Designing a minibinder against a tail assembly chaperone

A lone tryptophan sits on a helix of this target, a tail assembly chaperone, among glutamines and leucines. The binding site runs from there across a largely helical, hydrophobic surface, and the binder is a 69-residue miniprotein that lays two helices against it. Every structure here is modelled, and every effect on binding is a computational judgment of the predicted interface rather than a measurement.

Target sequence: MDLGLLTTRGINKLTKNKKNLTEEERKAQKEKQYLNKVVTRGEVATLVNGAMQSLVEGQNTLWEQQRLLYIQIQCVIELLKEKDIITDEQLEEMAKKVIKDTAGVAEELLSSVEEATKNKSE

Starting binder: QNEDEYEEQIKEQIKIIKRHIIELIIAIKLLKKFLKKADKDSKELIKKLLKPAENNLPQLKPQLAILMA

In silico complex, binder last:
């Protein structure tokens, strides 16, 4: 008993035999597939360039806000030092702890982004 | 050659976004430490800085995810 007809390959073999095309139909089908592939690659490049440009423009706005934030943080530091609320030694200790703690948090955040991209690929 | 250029551009943007995320996390954590020690007037100033900083951080995560996909 031949069980090959019940498999996916067996089913595809039967349908493939009914789809025998003439030589001209095969050439036209190959040209259509090639043109669709070329157009699709052009569309992807256009979308990537557009997405990159939009990302850069959004980053420039956030970049400017972030640089302003750091300037304002320097003003806060000077204010707190003038009020004798913090010392240079306390500030250095705080900065070292923040940098150390940030390495762990940044690693967790970057890992969560990688997990999200894997789930979207499904 | 154009594919290599796109790949290098994407890698550069990933580095830039990662650096911004790290710097923003540092800024937020430092401001929170200042908030604990600050007097009333300084606390209000620090809170005004914290609000936009905390709002900006979640905007960077989707941008990084898009580039890594």
């Amino acid at each position: 008993m031949d069980l090959g007809l019940l498999t996916t390959r067996g089913i595809n073999k039967l349908t493939k035999n009914k789809k025998n095309l003439t030589e001209e139909e095969r050439k036209a089908q190959k040209e259509k597939q090639y043109l669709n592939k070329v157009v699709t690659r052009g569309e992807v490049a256009t979308l990537v360039n557009g997405a990159m440009q939009s990302l850069v423009e959004g980053q420039n706005t956030l970049w400017e806000q972030q640089r302003l934030l750091y300037i304002q943080i320097q003003c806060v530091i000077e204010l707190l030092k003038e009020k004798d609320i913090i010392t240079d030694e306390q500030l250095e200790e705080m900065a070292k702890k923040v940098i150390k703690d940030t390495a762990g948090v940044a690693e967790e955040l970057l890992s969560s982004v990688e997990e999200a991209t894997k789930n979207k690929s499904e | 050659q154009n594919e290599d250029e796109y790949e290098e551009q994407i890698k550069e943007q990933i580095k830039i976004i990662k650096r911004h995320i790290i710097e923003l996390i540092i800024a937020i954590k430092l401001l929170k430490k200042f908030l604990k020690k600050a007097d009333k007037d300084s606390k209000e100033l620090i809170k005004k800085l914290l609000k936009p900083a905390e709002n900006n951080l979640p905007q960077l995560k989707p941008q990084l995810a898009i580039l890594m996909a």

Each candidate makes one or two swaps in the running best, which is initially the starting binder. Swapped residues always belong to the binder.

The first candidate takes His20 to Phe in the first helix and Leu60 to Ile in the second. His20 lies against the target's Trp63 and Gln66, with a backbone hydrogen bond to the latter, while Leu60 meets target Leu62. The pair comes out behind in the prediction. Phe20 keeps both neighbours and joins Ile60 on Leu62, but the hydrogen bond disappears, as does one between binder Glu23 and target Tyr70. Those losses may matter, though either swap could be responsible.

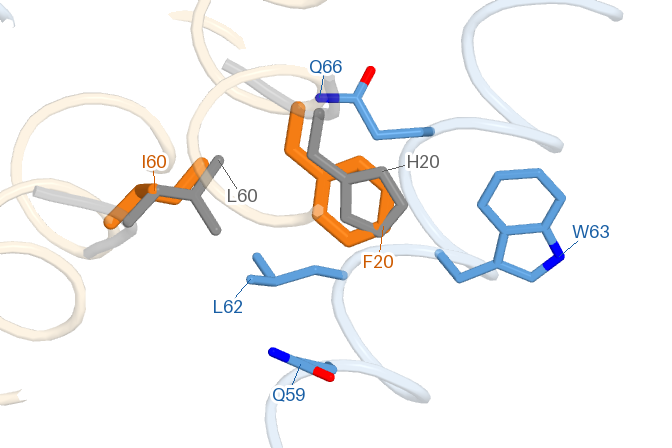
His20 to Phe and Leu60 to Ile beside target Gln59, Leu62, Trp63 and Gln66, with old side chains gray, new ones orange and target residues blue. Here and below, any dashes link polar atoms that lie close in one sampled model; the discussion ignores those that don't recur across predictions.

Asp39 to Tyr alters the loop between the helices, where the aspartate forms a salt bridge with target Lys83 and rests against Ile85. This candidate comes out far behind in the prediction, and the model cannot place it reliably. Tyrosine is bulky and uncharged, so losing the charge pair, crowding the loop, or both could explain the result.

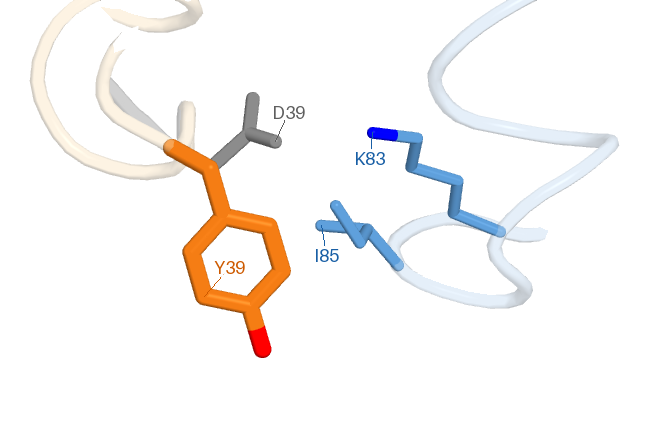
Asp39 to Tyr, with target Lys83 and Ile85.

Ile17 to Leu and Leu30 to Ile exchange isomers in the first helix. Ile17 contacts target Gln59, and Leu30 only grazes target Ile73, Met94 and Val98. In the prediction, the exchange comes out behind. Ile30 settles against Val98, while Leu17 nearly loses Gln59. Moving a branch point changes a side chain's fit, but the cost cannot be assigned to either position.

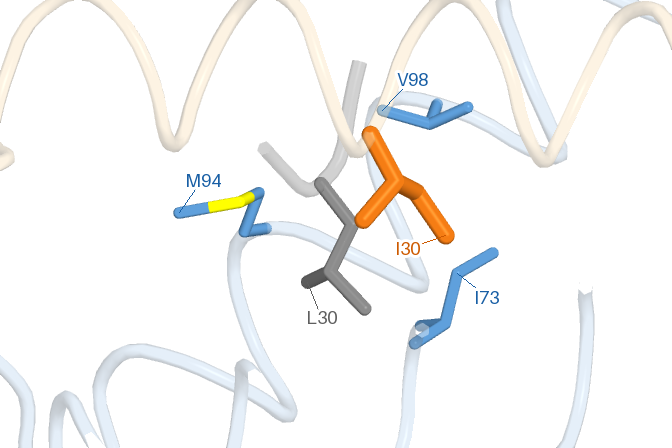
Leu30 to Ile, with target Ile73, Met94 and Val98.

Glu23 to Leu replaces a first-helix residue that hydrogen bonds to target Gln66 and lies against Tyr70, with a backbone hydrogen bond there too. The prediction comes out level, so the starting binder stays. Leu23 leans on Gln66 without either bond, and binder Leu30 gains contact with target Met94. The glutamate's polar contacts appear to be replaceable.

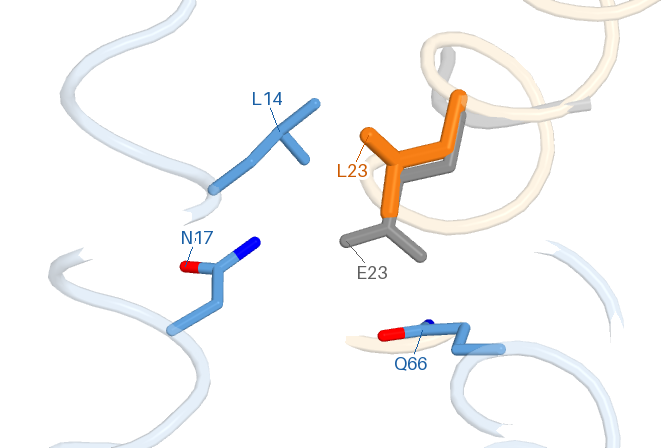
Glu23 to Leu, with the old binder laid onto the new pose and target Leu14, Asn17 and Gln66 drawn.

Leu30 to Glu puts an acid where the leucine brushes target Ile73, Met94 and Val98. The swap comes out far behind in the prediction, with no dependable binding pose. Those neighbours are all hydrophobic, and a carboxylate among them would probably give up water without finding a partner. Even a lightly touching position can be chemically demanding.

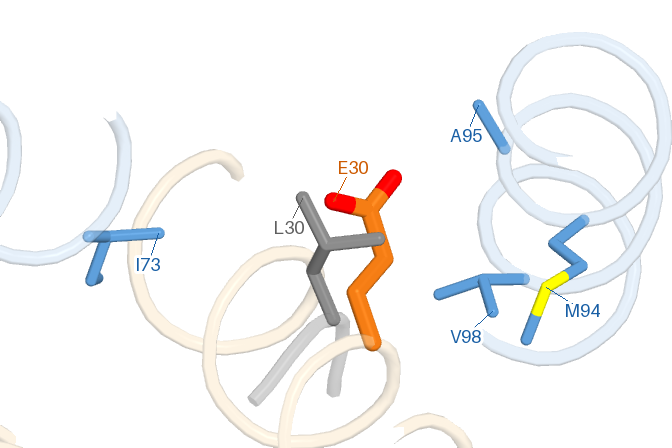
Leu30 to Glu, with target Ile73, Met94, Ala95 and Val98.

The next candidate combines Phe34 to Lys with Ala38 to Asp. Late in the first helix, Phe34 nestles among target Val76, Ile77, Leu80, Leu91 and Met94, while Ala38 in the loop skims Leu80 and Ile85. The prediction puts this pair far behind and settles on no trustworthy arrangement. Both swaps bring charge to a greasy patch, a likely cause whose share at each position is unknown.

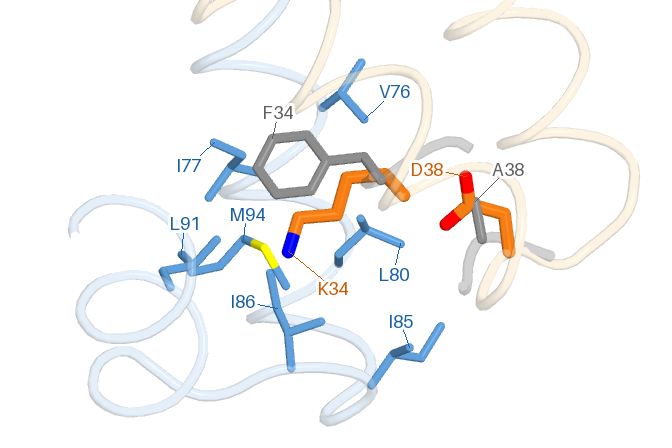
Phe34 to Lys and Ala38 to Asp, with target Val76, Ile77, Leu80, Ile85, Leu91 and Met94.

Gln9 to Phe comes with Phe34 to Leu. Gln9, early in the first helix, hardly reaches target Met52, whereas Phe34 occupies the hydrophobic cluster around target Leu80. This candidate comes out ahead in the prediction and becomes the running best. Phe9 lies against target Val56, Leu34 holds Ile77 and Leu80, and binder Lys37 picks up target Ile86. The gain may come from new nonpolar contact at position 9, an easier fit at 34, or both.

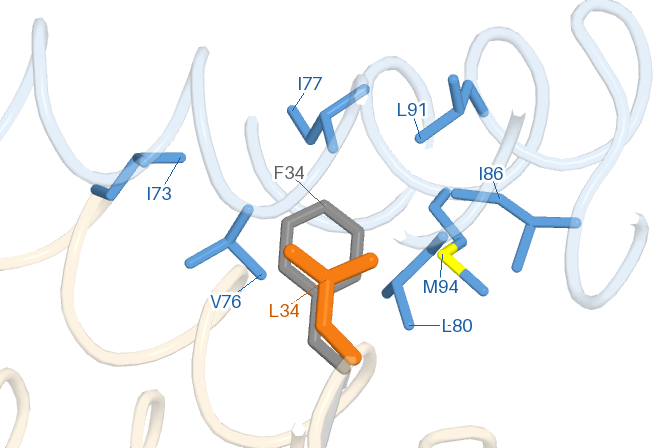
Phe34 to Leu, with target Val76, Ile77, Leu80, Ile86, Leu91 and Met94.

Ala69 to Ser changes the binder's C-terminal residue, which is only just within reach of target Thr117. It comes out ahead in the prediction and is carried forward. Ser69 touches Thr117 just as faintly. A hydroxyl may suit an exposed chain end, but the contacts do not explain the gain.

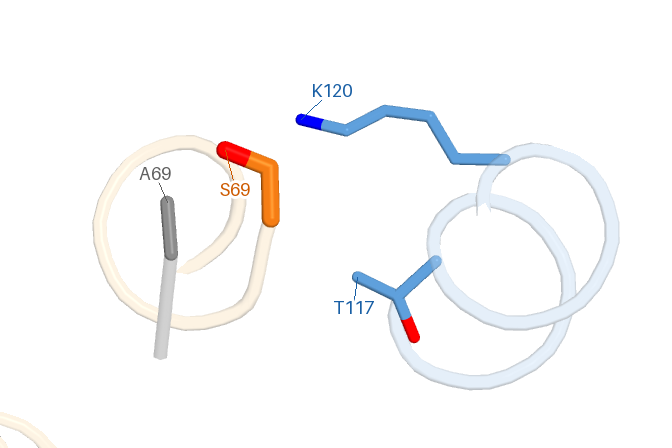
Ala69 to Ser, with target Thr117 and Lys120.

Ile26 to Leu and Leu31 to Arg both fall in the first helix, where Ile26 meets target Val98 and Thr102 and Leu31 meets target Ile73. Together they come out far behind in the prediction. Leu26 adds target Ile99 and Arg31 still reaches Ile73, but binder Glu23 loses its hold on target Tyr70. A large charged group beside Ile73 is a plausible culprit, although it is not tested alone.

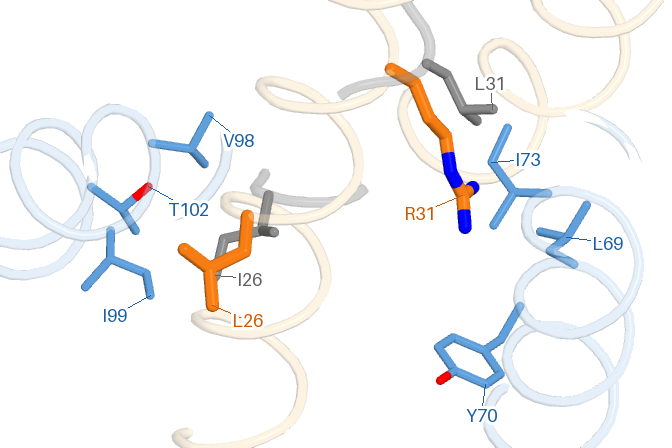
Ile26 to Leu and Leu31 to Arg, with target Tyr70, Ile73, Val98, Ile99 and Thr102.

Arg19 to Ile and His20 to Trp change adjacent residues. Arg19 grazes target Trp63, and His20 contacts and hydrogen bonds to target Gln66. The candidate comes out even in the prediction and is not kept. The pose shifts: Trp20 spreads over target Gln59, Leu62 and Trp63 with a backbone hydrogen bond to Gln66, and Ile19 skims target Ile11, Thr15 and Leu21. The second helix loses contacts with target Leu109 and Val113, so gains and losses may cancel.

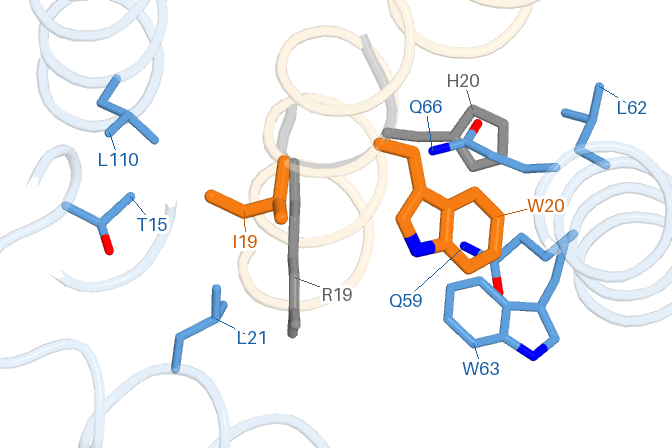
His20 to Trp and Arg19 to Ile, with the old binder laid onto the new pose and target Thr15, Leu21, Gln59, Leu62, Trp63 and Gln66 drawn.

Glu5 to Asp shortens an acid near the binder's N-terminus that has only glancing contact with target Gly10 and Leu14. The prediction is essentially unchanged, and the running best stands. Asp5 finds no lasting partner, suggesting that this position contributes little.

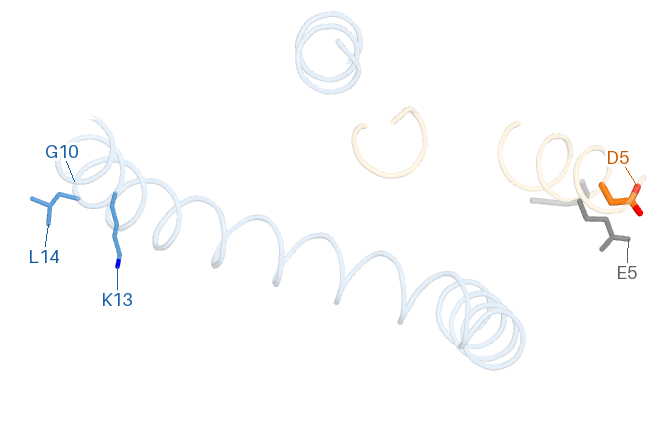
Glu5 to Asp, with target Gly10, Lys13 and Leu14.

Leu34 to Phe, paired with Ala38 to Val, enlarges two side chains. Leu34 currently rests on target Ile77, Leu80 and Met94, and Ala38 sits at the edge of Leu80 and Ile85. The result comes out far behind in the prediction. Phe34 adds target Leu91 and Val38 presses on Leu80, while binder Asp39 loses Ile85. Crowding near the loop seems likely, though the swaps cannot be separated. More contact does not guarantee a better fit.

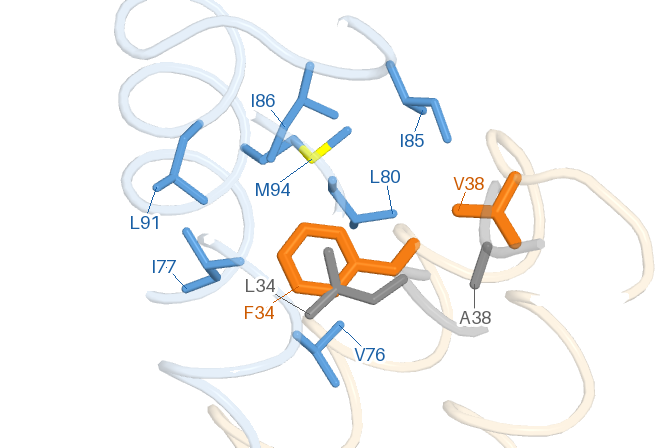
Leu34 to Phe and Ala38 to Val, with target Ile77, Leu80, Ile85, Leu91 and Met94.

Leu31 to Phe and Lys37 to Gly alter the later turns of the first helix. Leu31 lies on target Ile73, and Lys37 on target Ile86 and Met94. This combination comes out far behind in the prediction, leaving the binder's position uncertain. The ring may be too large for its space, and glycine both removes a packing side chain and tends to loosen a helix.

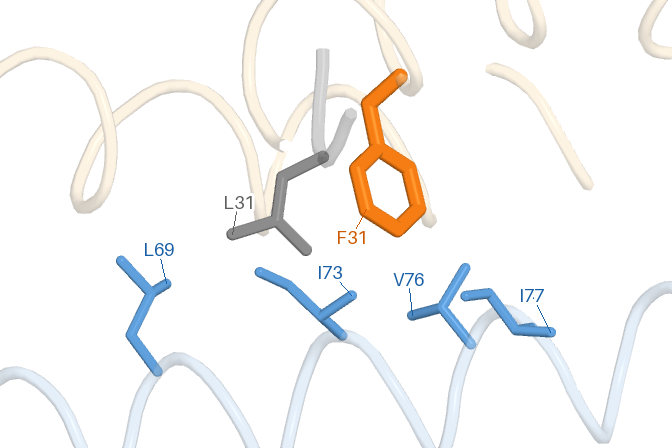
Leu31 to Phe, with target Leu69, Ile73, Val76 and Ile77.

Ile17 to Gln and Arg19 to Trp replace residues that, in the running best, only brush target Gln59 and Trp63 respectively. They come out level in the prediction and are set aside. Gln17 contacts and hydrogen bonds to Gln59, and Trp19 reaches target Leu110. These new contacts bring no net benefit, perhaps because they lie on the rim of the interface.

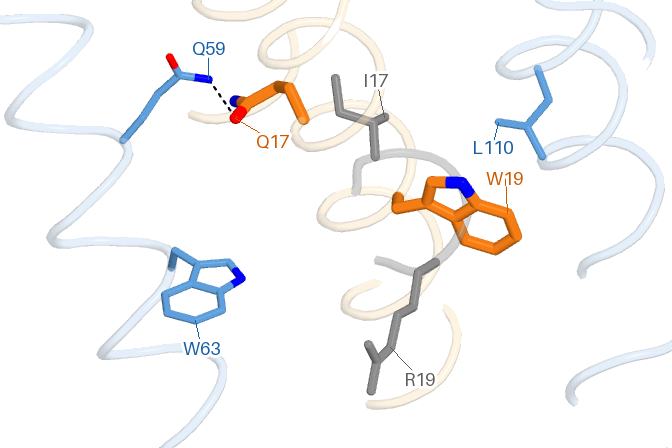
Ile17 to Gln and Arg19 to Trp, with target Gln59, Trp63 and Leu110.

Lys29 to Asn shortens and neutralizes a first-helix side chain lying against target Val98. The prediction shows no real difference, so the lysine stays. Asn29 keeps Val98 and adds a hydrogen bond to target Thr102. The positive charge seems unnecessary here, and the new bond may merely replace one made with water.

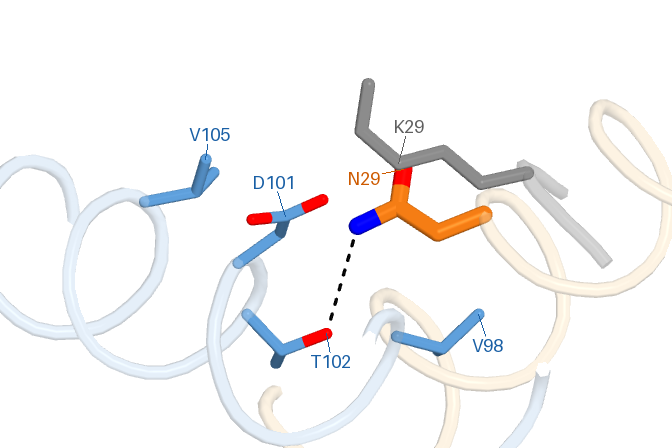
Lys29 to Asn, with target Val98, Asp101, Thr102 and Val105.

Leu31 to Phe now accompanies Asp39 to Ser, replacing the leucine on target Ile73 and the aspartate that pairs with target Lys83 and touches Ile85. In the prediction this comes out far behind, without a credible docked structure. Serine cannot make the salt bridge, and phenylalanine may crowd Ile73. Each position has featured in an earlier large setback, so either could account for this one.

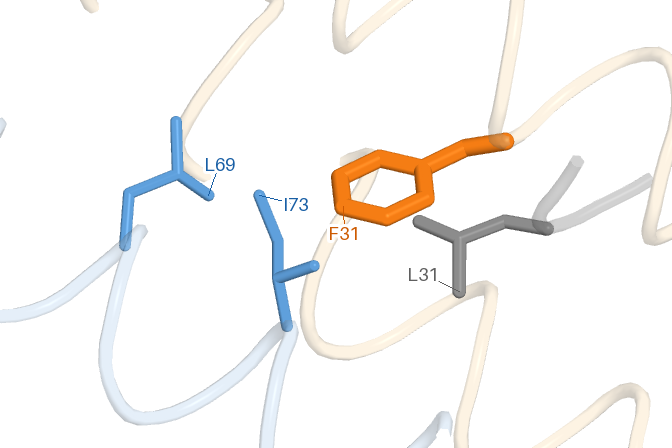
Leu31 to Phe, with target Leu69 and Ile73.

Ile26 to Met and Leu30 to Met sit one helical turn apart. Ile26 contacts target Val98 and Thr102, and Leu30 now contacts target Met94. The pair comes out ahead in the prediction and becomes the running best. Met26 adds target Ile99, Met30 spans Leu91, Met94 and Val98, and binder Ile25 and Lys29 gain target Val105. Long, flexible methionines probably follow this hydrophobic surface better than branched side chains, although the credit belongs to the pair.

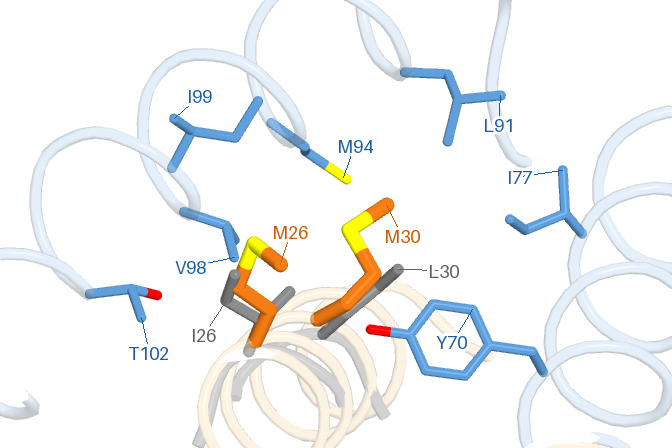
Leu30 to Met and Ile26 to Met, with target Leu91, Met94, Val98, Ile99 and Thr102.

Glu23 to Val and Asn56 to Val remove a polar side chain from each helix. Glu23 lies against target Tyr70 with a backbone hydrogen bond, and Asn56 hydrogen bonds to target Gln65. The candidate comes out even in the prediction and is not adopted. Val23 touches target Gln66, and Val56 has no consistent partner. As with leucine at 23, the lost polar contacts appear dispensable.

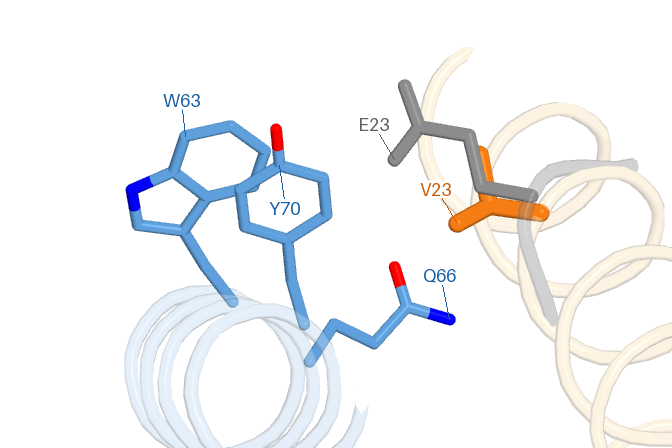
Glu23 to Val, with target Trp63, Gln66 and Tyr70.

The best design overall carries Gln9 to Phe, Ile26 to Met, Leu30 to Met, Phe34 to Leu and Ala69 to Ser. It comes out far ahead of the starting binder in the prediction, with a confidently modelled interface in which Phe9 now rests on target Met52.

Final binder: QNEDEYEEFIKEQIKIIKRHIIELIMAIKMLKKLLKKADKDSKELIKKLLKPAENNLPQLKPQLAILMS

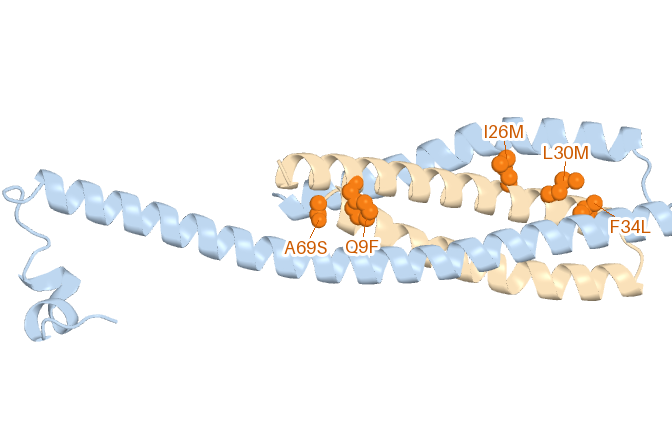
The whole final complex, with the target pale blue, the binder pale orange and side chains that differ from the start as orange spheres.

The predictions favor a binder whose first helix covers the target's hydrophobic surface from Ile73 to Thr102 with well-fitted nonpolar side chains. That means methionines at binder positions 26 and 30 against target Leu91, Met94, Val98 and Ile99, leucine at 31 on target Ile73, and leucine at 34 on target Ile77 and Leu80. In the loop, they favor a small Ala38 and an Asp39 paired with target Lys83. Phe9 and Ser69 belong to the favored design, though the first is never tested alone and the second is unexplained. The second helix supplies largely untested packing on target Leu55, Leu62, Val76, Leu109 and Val113.

Binder positions 5, 17, 19, 23, 29 and 56 accept some changes with little predicted effect, and position 20 keeps a hydrogen bond to target Gln66 in the variants that hold their ground. The clearest things to avoid are an acid at 30 and tyrosine in place of Asp39. On the evidence of paired swaps, the predictions also disfavor charge at 31, 34 or 38, extra bulk at those positions, and glycine at 37.